The starting design is a 94-residue minibinder that rests its first and fourth helices against a mostly helical patch of its target, the DNA starvation/stationary phase protection protein from Alphaproteobacteria. All structures and binding effects here are a model's predictions, not measurements.

Target sequence: MPHNNQDIVVQQLNNILANTYSLYFKTHSYHWNVEGMHFHTLHTMFEQHYTEMWAAIDEIAERIRALGAYAPLNHAKMVKTSQIEQDDTVPNAKDMIANLVTGHQTLINSLNQALTVAQQNHDEVTSDVCLARLQIHEKTLWMLNSLNK

Starting binder: SEDEEEIEKKRKRLIAEAELLEIQARNLKLSSNPGIKRLAEMAERVQAGELSISEFQAAAKELYAKSTRPVRKKRLATMVEVADAIAELERELQ

In silico complex, binder last:
Amino acid sequence: MPHNNQDIVVQQLNNILANTYSLYFKTHSYHWNVEGMHFHTLHTMFEQHYTEMWAAIDEIAERIRALGAYAPLNHAKMVKTSQIEQDDTVPNAKDMIANLVTGHQTLINSLNQALTVAQQNHDEVTSDVCLARLQIHEKTLWMLNSLNK
Amino acid sequence: SEDEEEIEKKRKRLIAEAELLEIQARNLKLSSNPGIKRLAEMAERVQAGELSISEFQAAAKELYAKSTRPVRKKRLATMVEVADAIAELERELQ
Repeated sequence: MPHNNQDIVVQQLNNILANTYSLYFKTHSYHWNVEGMHFHTLHTMFEQHYTEMWAAIDEIAERIRALGAYAPLNHAKMVKTSQIEQDDTVPNAKDMIANLVTGHQTLINSLNQALTVAQQNHDEVTSDVCLARLQIHEKTLWMLNSLNK
Repeated sequence: SEDEEEIEKKRKRLIAEAELLEIQARNLKLSSNPGIKRLAEMAERVQAGELSISEFQAAAKELYAKSTRPVRKKRLATMVEVADAIAELERELQ
């Protein structure tokens, strides 16, 4: 059984995994549904973003396993854990970008919380994972915000 | 002219890479590792005009080569890429 301090780090990893998976799906679904004048740019960019997040899901889950816990098995529970809202209708391209900005910011906030917990528990390996994810999501957020200029 | 448009595109690209360096430097400062914190401080000095990009580039590459932790090495590789892009653009704009 994991130690109590490892449990709190695993809880943070489960949270960022759920958010990453939700943001991955949102981005993948926008790749399917985007329309308009900038179709080719957005279609390609969303593919690059969801592909990167797809790989990240595995990296986060493997860190959970390395800490001695099982990774999540129940997709419906992951969706409920996530702080990232899903869509019931297809947004236009401008709203897709705005929703992704919000989603990446939400994930960045949860990564900063996870980083703080990992550092407080002297888990340098988990801290590195959080910092690497932050680096990527901060760049992605910058890219998305540049499209609004 | 076409040359003037290309130069302006490179200037805009350089500004964008400098913005990215600033964002990434803040990420590096969150690390508890002293070498990475020093690299973050160097990036800030580059943005302030107090340090050359070549000096930052060399420091990033040295720390990358010394790092043995895979996830940390990936983060440093990203910083090297940003440094390389800035150095190339500055050379092209001289």

Binder helix 1 runs from the target's Trp142 past Gln135 to Leu115. Helix 4 and the loop before it bring arginines to the target's acidic Glu124 and Asp128. Each round substitutes binder residues in the best design so far, called the reference.

## Round 1: Positions 24 and 30

Problem: Do Gln24→Trp and Leu30→Arg reduce affinity for the target?

Solution: No, predicted affinity increases, and this becomes the reference. In helix 1, Arg30 gives up leucine's contact with the target's Leu131 but keeps those with Leu115 and Gln119, adding a hydrogen bond to Asn112. Its long stem and polar tip plausibly suit this mixed surface. Trp24 trades a hydrogen bond to the side chain of target Gln135 for packing against Lys139. Either substitution could be responsible.

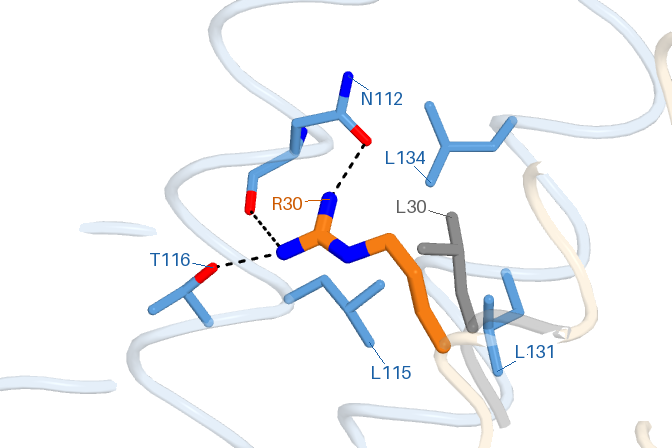
Leu30→Arg near target Asn112, Leu115 and Leu131, with the old side chain gray, the new one orange and target residues blue. Only one of the repeated predictions is pictured each time, with dashes for its possible hydrogen bonds; some don't hold up in repeat predictions, and the text doesn't count them.

## Round 2: Position 16

Problem: If built, would the Ala16→Gly variant outbind the reference?

Solution: Probably not; they are predicted to be even, so the reference stands. Alanine's methyl group rests on the target's Trp142, which glycine hardly reaches. That small contact apparently contributes little.

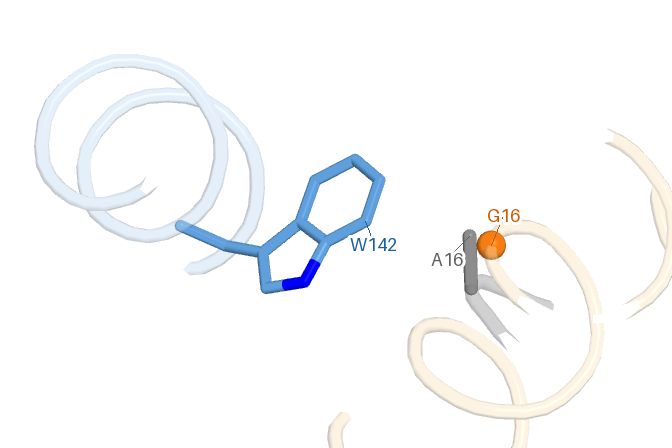
Ala16→Gly beside target Trp142.

## Round 3: Positions 16 and 31

Problem: Does combining Ala16→Val and Ser31→Phe enhance affinity?

Solution: No, predicted affinity is greatly diminished, and the model cannot place the binder reliably. Ala16 lies against the target's Trp142, while Ser31, in a loop, only grazes Leu131. Both replacements are bulkier, so crowding at either site is possible.

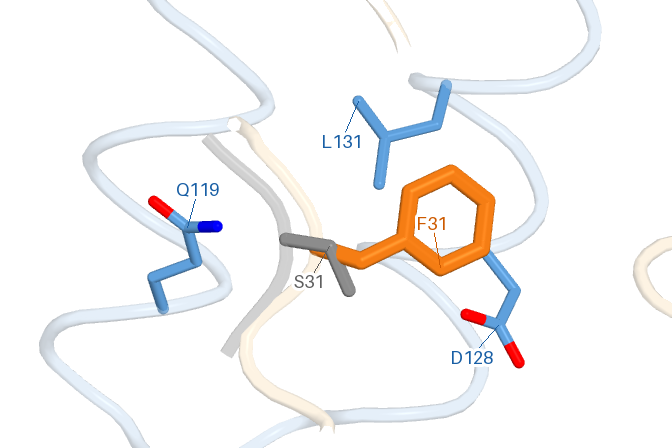
Ser31→Phe near target Gln119, Asp128 and Leu131.

## Round 4: Positions 24 and 31

Problem: Do Trp24→Tyr and Ser31→Leu reduce affinity?

Solution: Yes, predicted affinity drops sharply, with no dependable binding pose. Tyrosine may not reproduce tryptophan's fit against the target's Gln135 and Lys139. Position 31 has also become larger and greasier again, though neither round tests that alone.

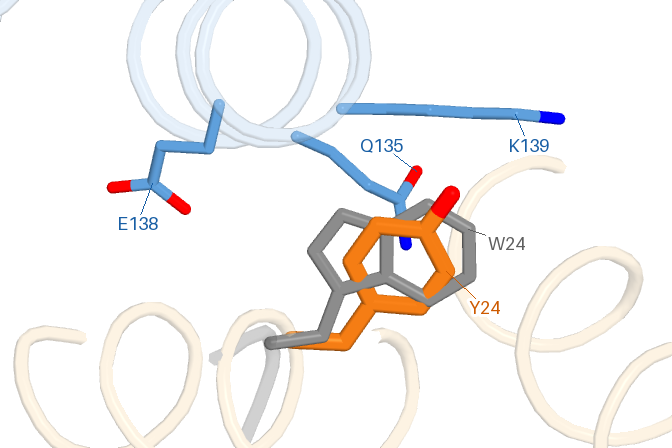
Trp24→Tyr, overlaid on the earlier pose, near target Gln135, Glu138 and Lys139.

## Round 5: Positions 30 and 69

Problem: Would a variant with Arg30→His and Arg69→Asn beat the reference?

Solution: Probably not; it is predicted to fall far short, and its placement is uncertain. In the reference, Arg30 hydrogen-bonds to the target's Asn112, and loop residue Arg69 forms salt bridges with Glu124 and Asp128. Both replacements lack arginine's reach and dependable positive charge, so either might matter.

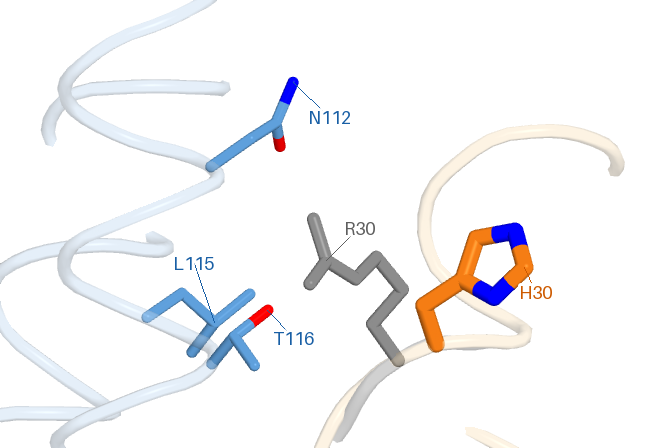
Arg30→His, overlaid on the earlier pose, near target Asn112, Leu115 and Thr116.

## Round 6: Positions 20 and 23

Problem: Does the Leu20→Phe, Ile23→Trp variant show enhanced affinity?

Solution: No, predicted affinity is much lower, and no convincing complex emerges. Leu20 and Ile23 sit a helical turn apart, against the target's Lys139, Glu138 and Trp142. Large, rigid rings may not fit where these aliphatic side chains do.

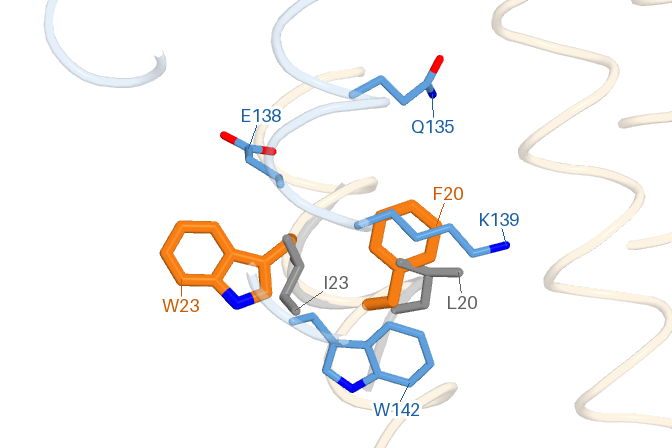
Leu20→Phe and Ile23→Trp near target Gln135, Glu138, Lys139 and Trp142.

## Round 7: Positions 30 and 69 again

Problem: Do Arg30→Tyr and Arg69→Leu weaken binding?

Solution: Yes, predicted binding is far weaker, again without a trustworthy pose. Leucine cannot form salt bridges with the target's Glu124 and Asp128, and a stiff tyrosine may not follow arginine's path past Leu115 to Asn112. As in round 5, the effects cannot be separated.

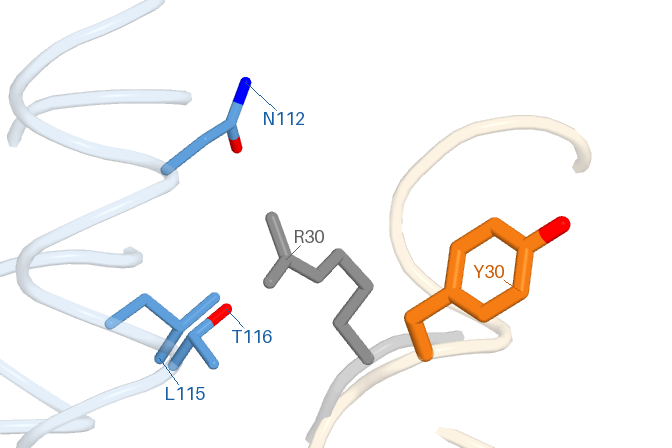
Arg30→Tyr, overlaid on the earlier pose, near target Asn112, Leu115 and Thr116.

## Round 8: Positions 31 and 69

Problem: If made, would the Ser31→Glu, Arg69→Ser variant outperform the reference?

Solution: Probably not; it is predicted to fall short. Glu31 gains contact with the target's Leu131 but puts negative charge near Asp128, while Ser69 loses the salt bridges to Glu124 and Asp128. Both changes seem ill suited to an acidic patch.

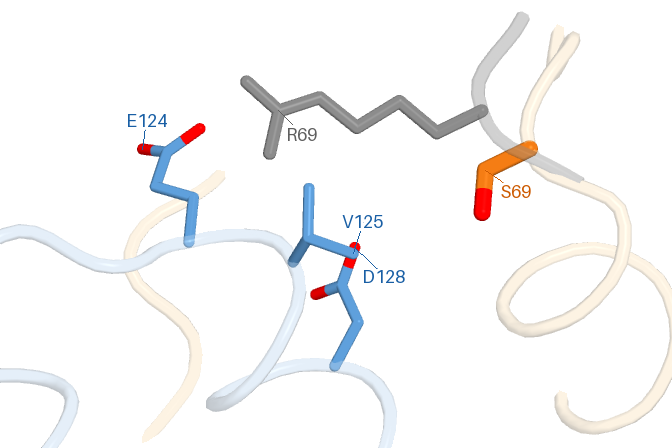
Arg69→Ser near target Glu124, Val125 and Asp128.

## Round 9: Positions 27 and 78

Problem: Do Asn27→Leu and Thr78→Leu enhance affinity?

Solution: Yes, predicted affinity is enhanced, and both are carried forward. Asn27 in the reference only brushes the target's Leu131 and Glu138, whereas Leu27 settles against Leu134 and Gln135. On helix 4, Leu78 keeps threonine's contact with target Gln135 and adds Ile136. Burying more nonpolar surface probably helps, though neither leucine can be credited alone.

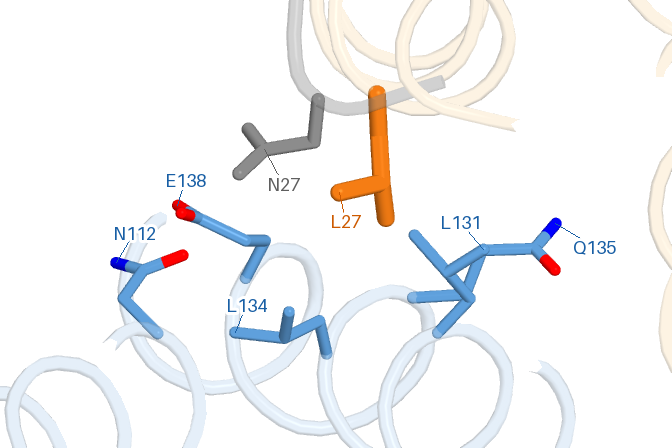
Asn27→Leu near target Leu131, Leu134, Gln135 and Glu138.

## Round 10: Position 24

Problem: Does Trp24→Gln reduce affinity?

Solution: No, predicted affinity increases, making this the new reference. The restored glutamine loses the packing against the target's Lys139 but hydrogen-bonds to both the backbone and side chain of Gln135, a likely advantage. Other contacts shift too: binder Glu19 moves from target Trp142 to Lys149, Leu20 gains Trp142, Arg69 loses Glu124 and Leu78 loses Ile136. In hindsight, Arg30 may have driven round 1's gain, although the surrounding design has since changed.

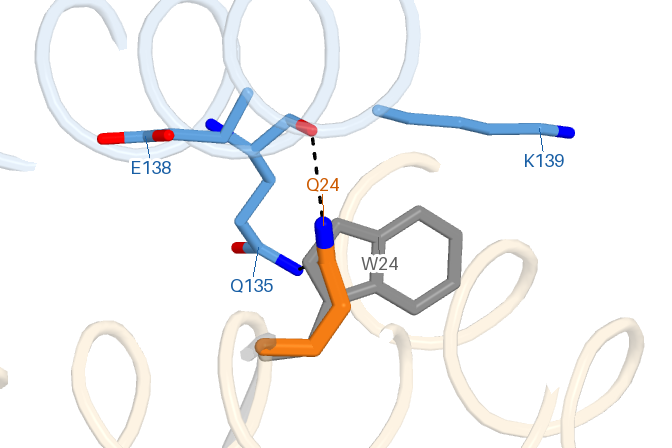
Trp24→Gln near target Gln135, Glu138 and Lys139.

## Round 11: Position 17

Problem: Would a Glu17→Arg variant bind better than the reference?

Solution: Probably not; the prediction is a tie, so Glu17 stays. Both side chains lie against the target's Trp142, suggesting that charge matters little here. Binder Glu19 loses its salt bridge to target Lys149 without evident net cost.

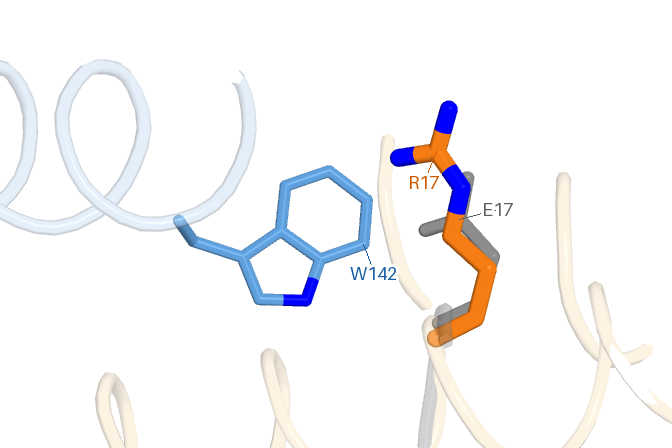
Glu17→Arg beside target Trp142.

## Round 12: Position 75

Problem: Does Arg75→Lys enhance affinity?

Solution: No, predicted affinity is diminished. In helix 4, lysine keeps the salt bridge to the target's Asp128 and the packing along Leu131, Ala132 and Gln135, but loses arginine's side-chain hydrogen bond to Gln135. Arginine's broad, branched tip can serve several partners at once, which probably explains the difference.

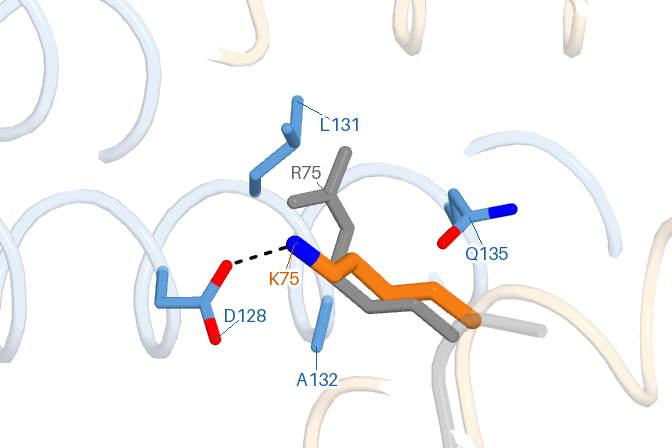
Arg75→Lys near target Asp128, Leu131, Ala132 and Gln135.

## Round 13: Position 69

Problem: Does Arg69→Lys reduce affinity?

Solution: No, predicted affinity holds steady, and the reference is unchanged. Arg69 pairs with the target's Asp128, while lysine finds no lasting partner. That salt bridge looks dispensable here, perhaps because binder Arg72 and Arg75 also engage Asp128. Lysine is still positive, so this does not show that the charge can go.

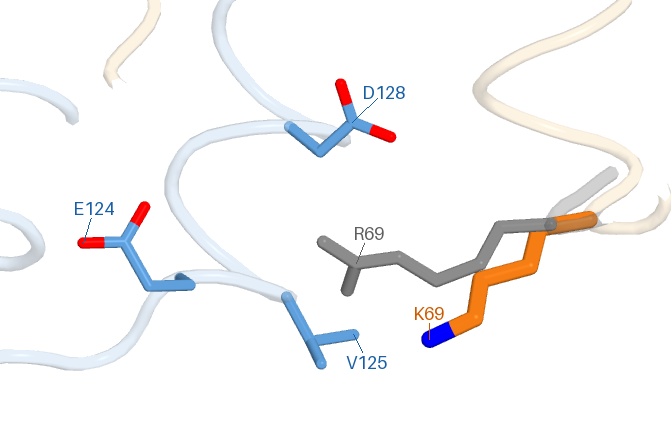
Arg69→Lys near target Glu124, Val125 and Asp128.

## Round 14: Positions 71 and 74

Problem: Would a variant with Val71→Tyr and Lys74→Glu beat the reference?

Solution: Probably not; it is predicted to trail. Tyr71 keeps valine's contacts with the target's Asp128 and Val129 and extends to Glu59. Glu74 loses lysine's packing on target Ile136 and turns a salt bridge with Glu59 into a like-charge encounter. That likely outweighs relieving repulsion with target Arg133, though tyrosine could share the blame.

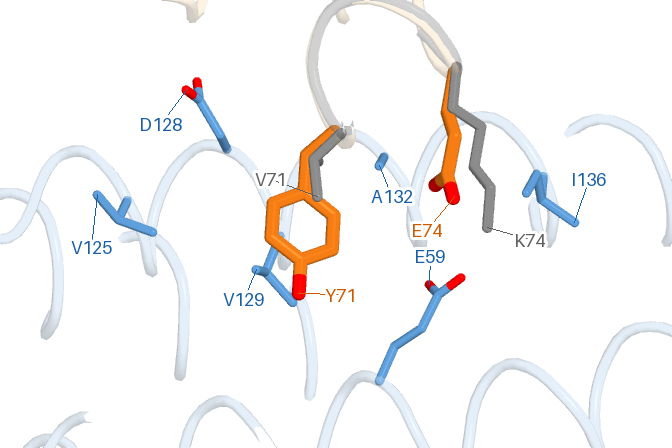
Val71→Tyr and Lys74→Glu near target Glu59, Asp128, Val129 and Ile136.

## Round 15: Positions 24 and 81

Problem: Do Gln24→Tyr and Glu81→Asn enhance affinity?

Solution: No, predicted affinity falls steeply. Tyr24 still touches the target's Gln135 but loses glutamine's hydrogen bonds to it. On helix 4, neutral Asn81 gives up the salt bridge to target Lys139. Either loss could contribute.

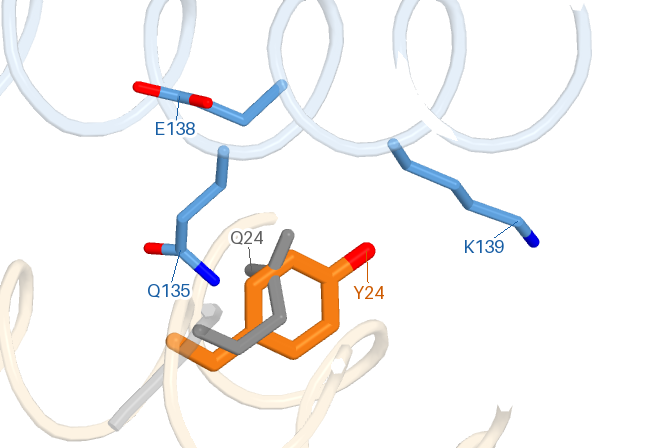
Gln24→Tyr near target Gln135, Glu138 and Lys139.

## The final design

The best design is the one from round 10, which differs from the start by Asn27→Leu, Leu30→Arg and Thr78→Leu. It is predicted to bind far better than the start, with a confidently modelled interface.

Final binder: SEDEEEIEKKRKRLIAEAELLEIQARLLKRSSNPGIKRLAEMAERVQAGELSISEFQAAAKELYAKSTRPVRKKRLALMVEVADAIAELERELQ

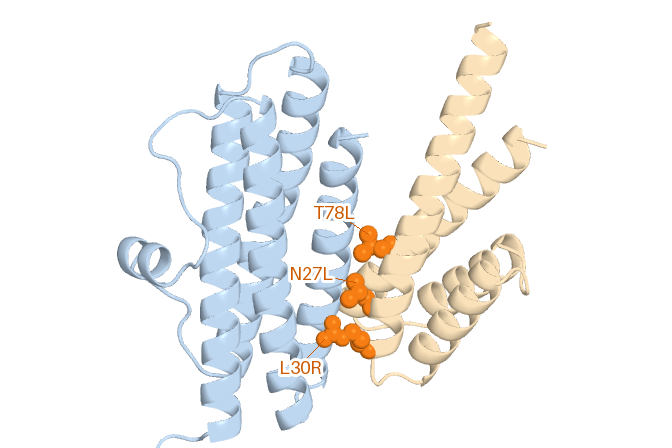
The final complex, with the target pale blue, the binder pale orange and side chains that differ from the start as orange spheres.

The predictions favor a binder built around the target's Gln135, with glutamine at 24 and arginine at 75 hydrogen-bonding to it, and leucines at 27 and 78 packed alongside. At 30, they favor arginine reaching past target Leu115 to Asn112. Opposite charges appear to complete the interface: binder Arg72 and Arg75 meet Asp128, Lys74 meets Glu59, and Glu81 meets Lys139. Some individual changes at binder positions 16, 17 and 69 are tolerated.

The predictions disfavor lysine at 75. More tentatively, since these changes came in pairs, they argue against acidic residues at 31 or 74, bulky hydrophobic residues at 31, aromatic rings at 20 and 23 together, tyrosine at 24, and replacing both Arg30 and Arg69 with uncharged residues.